# Mutations in a minibinder against an SseB domain protein

The target is the SseB protein N-terminal domain-containing protein from Amycolatopsis.

Target sequence: MSECVSEVPGAVPTDPVDAVLRLLADGRAEPRDLLEVLPGVVFGIAVDASGTAIVEPSPDGLPTVLVTTAPGHRERVDVPGWLDARLADLAAALPSDGVDVLLNPGGSTSRRVSAQSVRQAWLDAGTE

Starting binder: QRSGEVPLPDKSWFRRFSEEWELVEERREGNRRIYRFRRERFYAELIDDEERDQLYYRLRVEPQ

Modelled complex:
């Protein structure tokens, strides 16, 4: 259960969010650090063959949309398609009390982020 | 079925989408009234299921 030490293959992060996710897994970052880097990437939202965002149930939390921070993470998820989305798209589209985001599903540093946190990151970026 | 429908806790989300998104379609399918909102190439569908007294949400993109 000690996953905090190593995700070794791919020594170079794919993007700033992936970099922070690795630090979070190592206990070397705080969740708020993640919010600061969310504006820096183009996300991929998993969609089914009809173009509907895929939602995975969660037994003890809100259902999640499956989201990647770079194309290199998509191969871990067997889905028909992906929709590019920026932070503003996620913040506007995701109801904050009905769904969360699962970042980079299938990876060792995968992390759930609330839609409320996504919206907060977008609002914070707009005040810069 | 991987429908992508998400139950919402109350109907305030109808107002929120109405404020930021353009309502482009409203239709009835049996006991469900479906509101389709558009923002760029994204479609958010709010589904008011009168029989279950439940609002659902799903996000779509139309292939164009």

All structures here are computer models, and the effects on binding are predicted from them, not measured.

1. The first mutant changes binder Glu40 to Asp and Leu59 to Asp. Glu40 lies in a loop near the like-charged target Asp89. Leu59, on the fourth strand, pairs its backbone with target Ala53 and packs against Ala53 and Ala93. The result is a large predicted loss, with no reliable binding pose. Placing a carboxylate between two alanines is the likelier cause, although the two mutations are not separated.

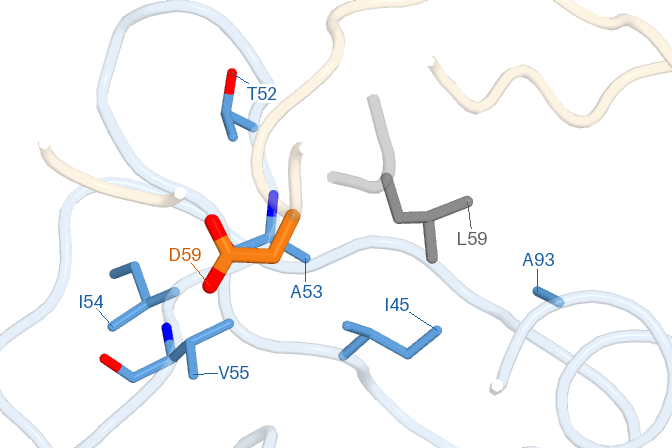
Leu59 to Asp, overlaid on the earlier pose near target Ala53 and Ala93, with the old side chain gray, the new one orange and target residues blue. Only one of the repeated predictions is pictured each time, with dashes for its possible hydrogen bonds; the description keeps to bonds found in a majority of the models.

2. Binder Leu59 to Arg alters the same contact with target Ala53 and Ala93, this time alone. The mutant is predicted to bind far worse and cannot be placed with confidence. Since charges of both signs fare badly, this patch probably needs a nonpolar partner.

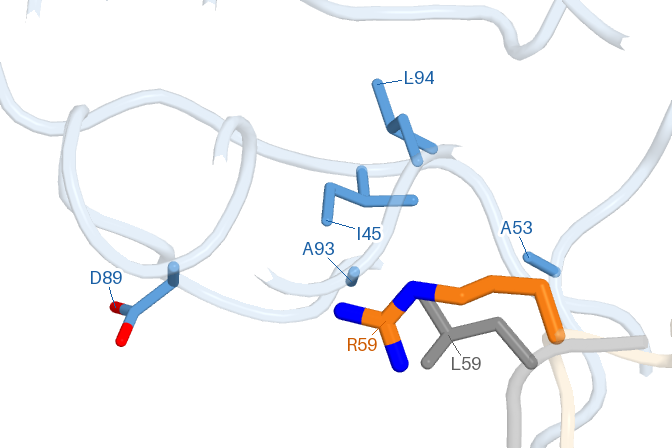
Leu59 to Arg, overlaid on the earlier pose near target Ala53, Asp89 and Ala93.

3. Binder Gly4 to Asn is combined with Trp13 to Tyr. Gly4, in a loop, only grazes target Thr52, Ala53 and Val55, while Trp13, in the helix, lies against target Pro95, Ser96 and Asp97 and hydrogen-bonds to the last. Together they are predicted to diminish binding, and the pose becomes uncertain. Tyrosine may not reproduce the indole's contacts, or the loop may need glycine's flexibility.

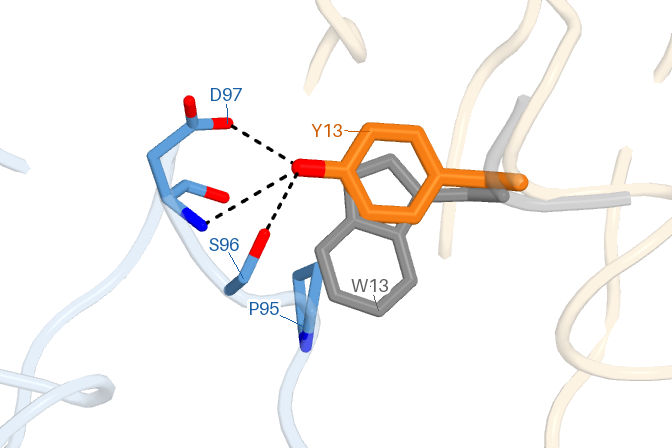
Trp13 to Tyr beside target Pro95, Ser96 and Asp97.

4. Binder Val61 to Pro replaces a fourth-strand residue that touches target Leu83 and shares a backbone hydrogen bond with target Gly51. A large predicted loss follows, and no dependable complex emerges. Proline has no amide hydrogen and fits poorly in strands, so it probably disrupts the backbone pairing.

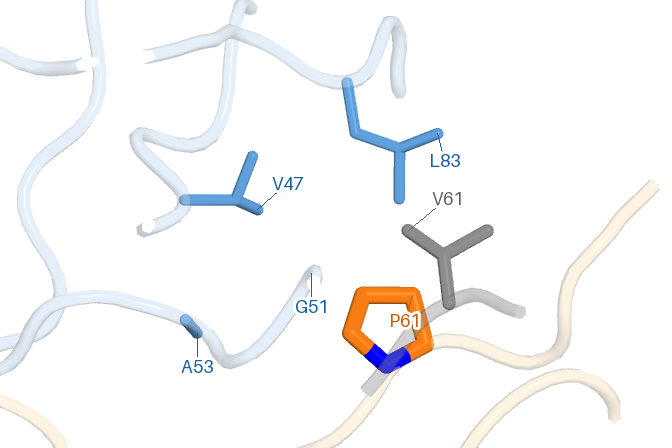
Val61 to Pro near target Val47, Gly51, Ala53 and Leu83.

5. This mutant carries binder Glu20 to Gln and Val61 to Phe. Glu20, in the helix, scarcely reaches target Arg119, whereas Val61 engages target Gly51 and Leu83. Predicted binding is far worse, with no trustworthy pose. The phenyl ring may be too bulky for the site, though the glutamine could also contribute.

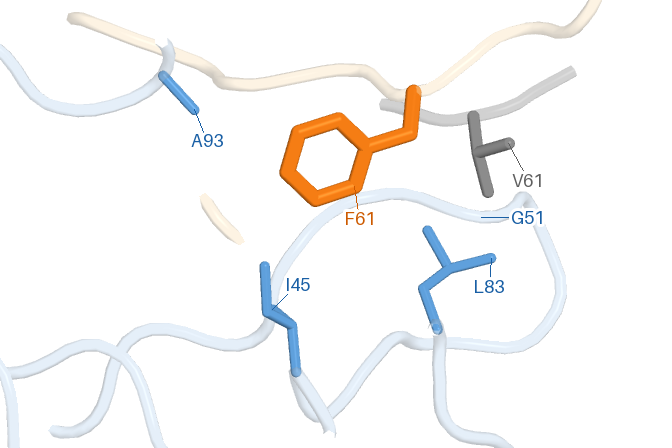
Val61 to Phe among target Ile45, Gly51, Leu83 and Ala93.

6. Binder Val61 to Ile adds one carbon at the contact with target Gly51 and Leu83. It is predicted to boost binding, and the mutant replaces the starting binder as the best design so far. Ile61 keeps both contacts and also reaches target Ile45, which suggests that it fills spare hydrophobic space while retaining the β-branching that suits a strand. Elsewhere, binder Glu40 gains a salt bridge to target Arg86, and binder Arg60 a hydrogen bond to the backbone of target Ser50. Binder Trp21 loses its hydrogen bond to target Ala92, and binder Phe42 leaves target Leu83.

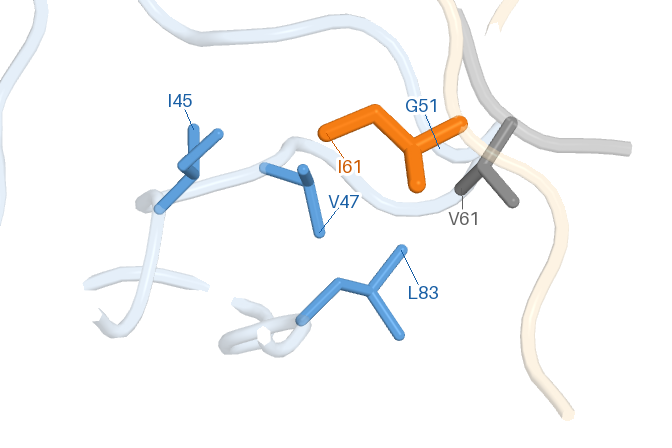
Val61 to Ile among target Ile45, Val47, Gly51 and Leu83.

7. Binder Glu62 to Tyr changes a loop residue that only brushes target Leu83. The mutant is predicted to bind far worse than the Ile61 design, and its position on the target is unresolved. So slight an original contact does not explain the result.

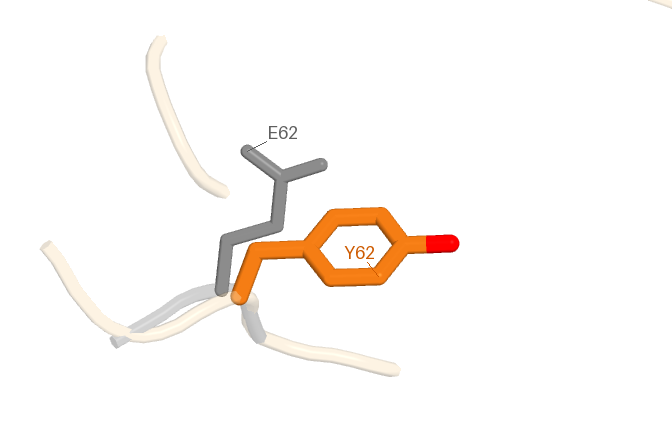
Glu62 to Tyr, with no target residue close enough to be drawn.

8. Binder Glu40 to Tyr replaces the loop carboxylate that pairs with target Arg86 and sits near target Asp89. The predicted loss is large, leaving no reliable pose. The salt bridge may be worth more in this design than any relief of repulsion from Asp89, or the ring may not fit.

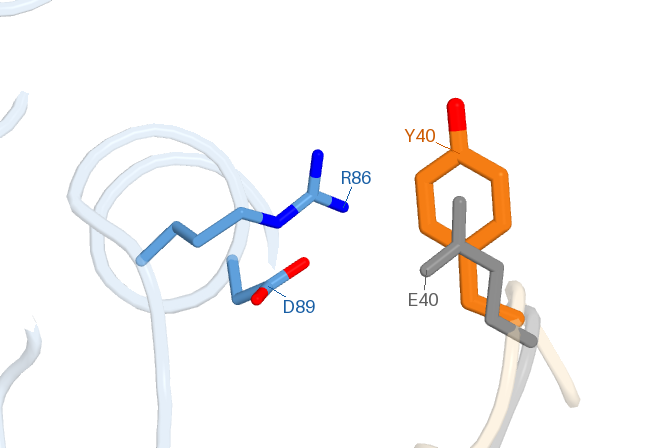
Glu40 to Tyr, overlaid on the earlier pose near target Arg86 and Asp89.

9. Binder Phe42 to Arg accompanies Ile61 to His. Phe42, on the third strand, rests on target Ala85 and Asp89, and Ile61 meets target Ile45, Gly51 and Leu83. The pair is predicted to diminish binding sharply, and the model settles on no clear arrangement. Both mutations put polar groups where nonpolar ones packed, so either could be responsible.

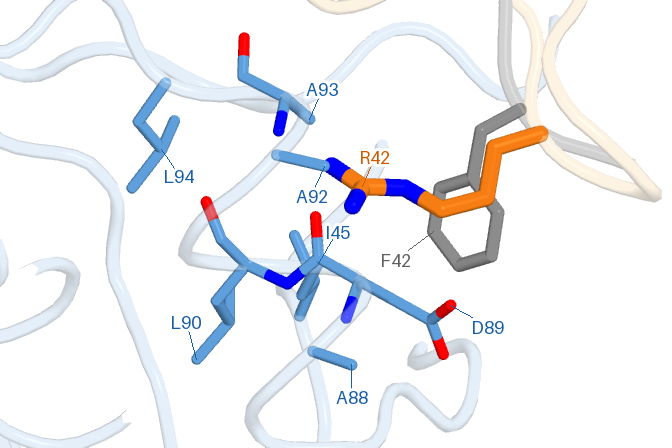
Phe42 to Arg, overlaid on the earlier pose near target Asp89, Ala92 and Ala93.

10. Binder Glu62 to His revisits the glancing contact with target Leu83. Predicted binding is essentially unchanged, and Glu62 stays. Histidine also just skims Leu83. Binder Arg16 gains hydrogen bonds to the target backbone at Ala92 and Leu94, perhaps offset by contacts lost at binder Val6, Pro9 and Arg60. The negative charge at position 62 thus seems dispensable, and its removal is unlikely to explain the tyrosine result.

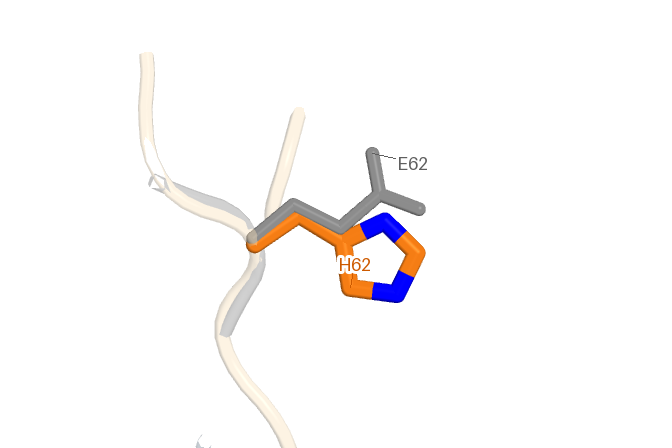
Glu62 to His, with no target residue within drawing range.

11. The next mutant joins binder Arg16 to Lys with Leu59 to Phe. Arg16, in the helix, is close to the like-charged target Arg119, and Leu59 lies on target Ala53 and Ala93. There is a large predicted loss and no convincing pose. Position 59 may be sensitive to shape as well as charge, but an effect of the lysine cannot be excluded.

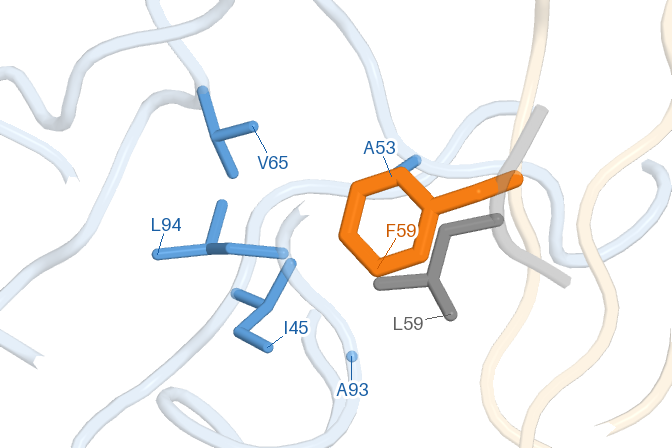
Leu59 to Phe among target Ile45, Ala53, Val65 and Ala93.

12. Binder Arg60 to Tyr replaces the fourth-strand side chain that hydrogen-bonds to the backbone of target Ser50. This mutant is predicted to bind far worse, and its placement is uncertain. Tyrosine may fit poorly in this pose. Losing the hydrogen bond is an incomplete explanation, since mutant 10 loses it with little predicted effect.

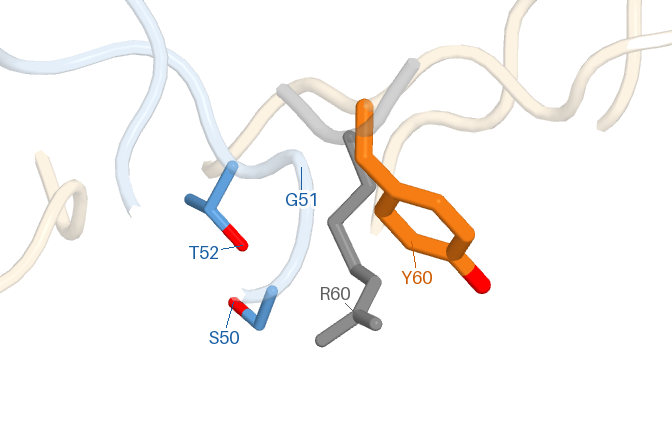
Arg60 to Tyr beside target Ser50, Gly51 and Thr52.

13. Binder Glu19 to Arg is paired with Trp21 to Phe. Glu19, in the helix, has no consistent target contact, and Trp21, in the following loop, lies on target Ala92 and Ala93. The outcome is a predicted gain, and both mutations enter the best design so far. The binder shifts, bringing Phe21 against target Leu94 and Pro95, while Arg19 finds no steady partner. Binder Arg2, Val6 and Leu8 pick up target Leu66, Glu56 and Pro63, respectively, as that loop gives up contacts with target Pro95, Asp97 and Gly98. The smaller ring may let the binder seat better, although neither mutation is tested alone.

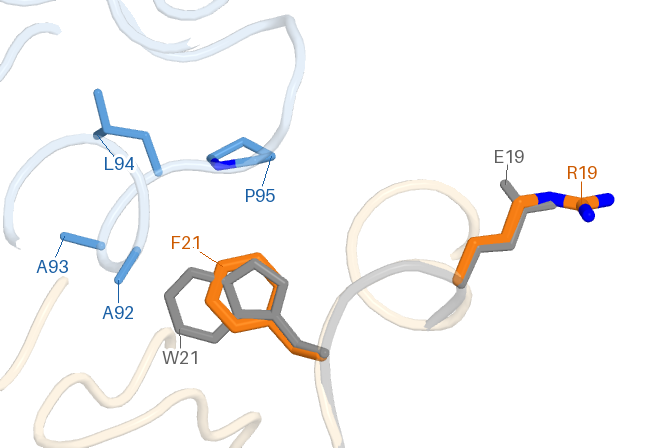
Trp21 to Phe and Glu19 to Arg, with the old binder overlaid on the new pose and target Ala92 through Pro95 drawn.

14. Binder Phe21 to Tyr comes with Phe42 to Pro. Phe21 contacts target Leu94 and Pro95, and Phe42 now covers target Asp89, Ala92 and Ala93. Predicted binding falls steeply, with no dependable pose. Proline probably distorts the third strand and removes a broad packing surface, and the added hydroxyl may also be costly to bury.

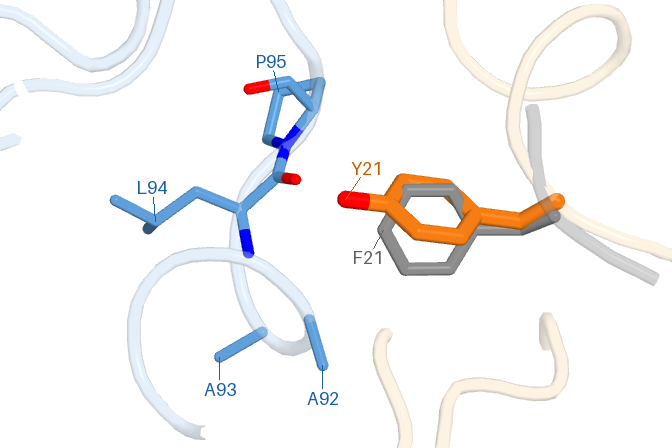
Phe21 to Tyr, overlaid on the earlier pose near target Ala92 through Pro95.

15. Binder Arg60 to Tyr is tried again in the shifted design, where the arginine touches and hydrogen-bonds to target Thr52. This time predicted binding is about the same, and Arg60 is retained. Tyrosine lies against target Gly51, which may compensate for leaving Thr52, and binder Arg2 loses contact with target Glu56. The contrast with mutant 12 suggests that tolerance here depends on the pose.

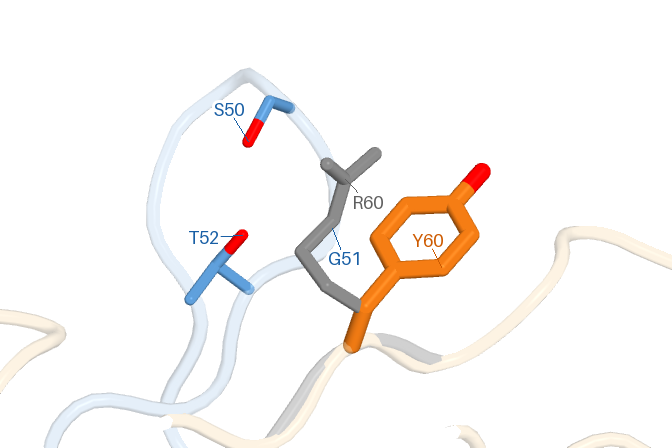
Arg60 to Tyr near target Ser50, Gly51 and Thr52.

16. Binder Arg39 to Met changes a second-strand residue that hydrogen-bonds to the target backbone at Ala91, Ala92 and Leu94, close to the like-charged target Arg119. The mutation is predicted to diminish binding greatly, and no reliable complex is found. Methionine cannot donate hydrogen bonds to backbone carbonyls as arginine does, and these bonds probably outweigh any repulsion.

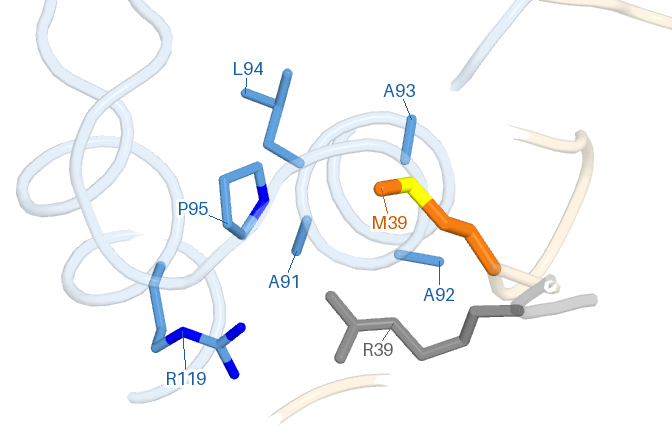
Arg39 to Met, overlaid on the earlier pose near target Ala91, Ala92, Leu94 and Arg119.

17. Binder Phe17 to His exchanges a ring in the helix that rests on target Pro95. A large predicted loss results, with the pose left uncertain. Proline packs well against aromatic faces, and the smaller, more polar imidazole is probably a poorer partner.

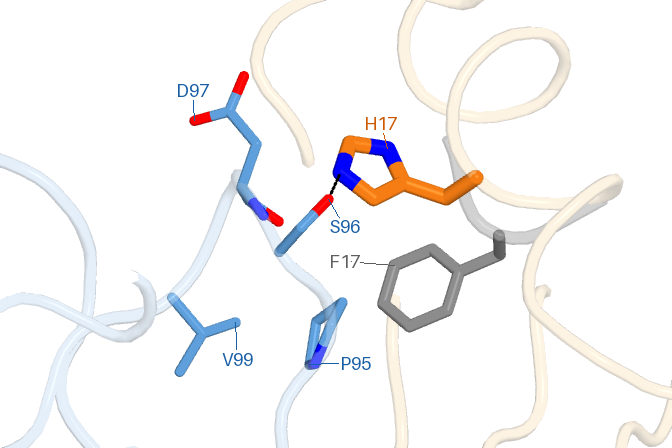
Phe17 to His near target Pro95, Ser96, Asp97 and Val99.

18. Binder Trp13 to Met replaces a helix residue that now touches target Leu62 and Gly98 and hydrogen-bonds to the Gly98 backbone. The mutant is predicted to bind better and is kept. Met13 retains only the packing against Gly98, but binder Pro9 reaches target Leu62, and binder Arg16 packs against target Pro95 and hydrogen-bonds to Ser96. Binder Arg2 and Ser3 lose contacts. A slim, flexible side chain may let its neighbors settle onto the target, which the rigid tyrosine of mutant 3, tried in the earlier pose, might not allow.

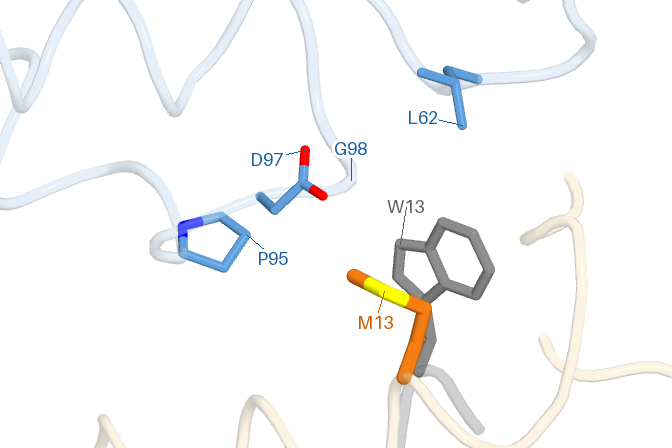
Trp13 to Met near target Leu62, Pro95, Asp97 and Gly98.

The best design overall carries Trp13 to Met, Glu19 to Arg, Trp21 to Phe and Val61 to Ile. It is predicted to bind far better than the starting binder, and its interface is modelled with confidence.

Final binder: QRSGEVPLPDKSMFRRFSREFELVEERREGNRRIYRFRRERFYAELIDDEERDQLYYRLRIEPQ

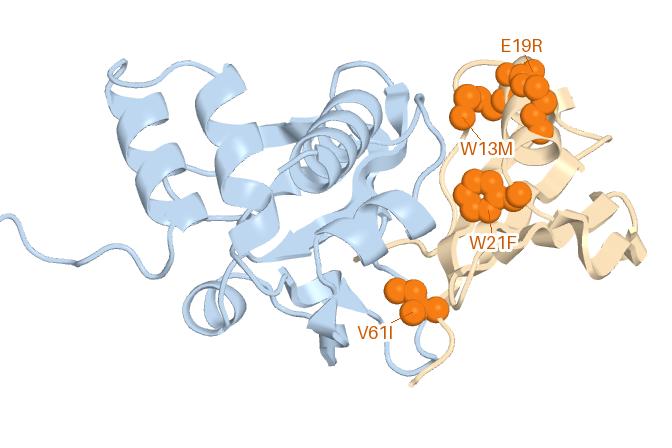
The final complex, with the target pale blue, the binder pale orange and the side chains that differ from the start as orange spheres.

The predictions favor a binder strand that pairs with the target backbone at Gly51 and Ala53 and presents medium-sized aliphatic side chains: Leu59 against target Ala53, and Ile61 against target Ile45 and Leu83. They also favor nonpolar rings at binder positions 17, 21 and 42, which cover target Ala92 through Pro95. Around this packing, binder Arg39 donates hydrogen bonds to the target backbone, and binder Arg16 and Glu20 bond to target Ser96. At binder position 13, methionine is preferred to tryptophan in the final pose.

On the binder, the predictions argue against charge at 59, proline at 61, histidine at 17, removal of Arg39 and, at least in the earlier pose, tyrosine at 40, 60 or 62. Rings at 59 or 61, tyrosine at 21, and arginine or proline at 42 also look unfavorable, though that evidence comes only from double mutants.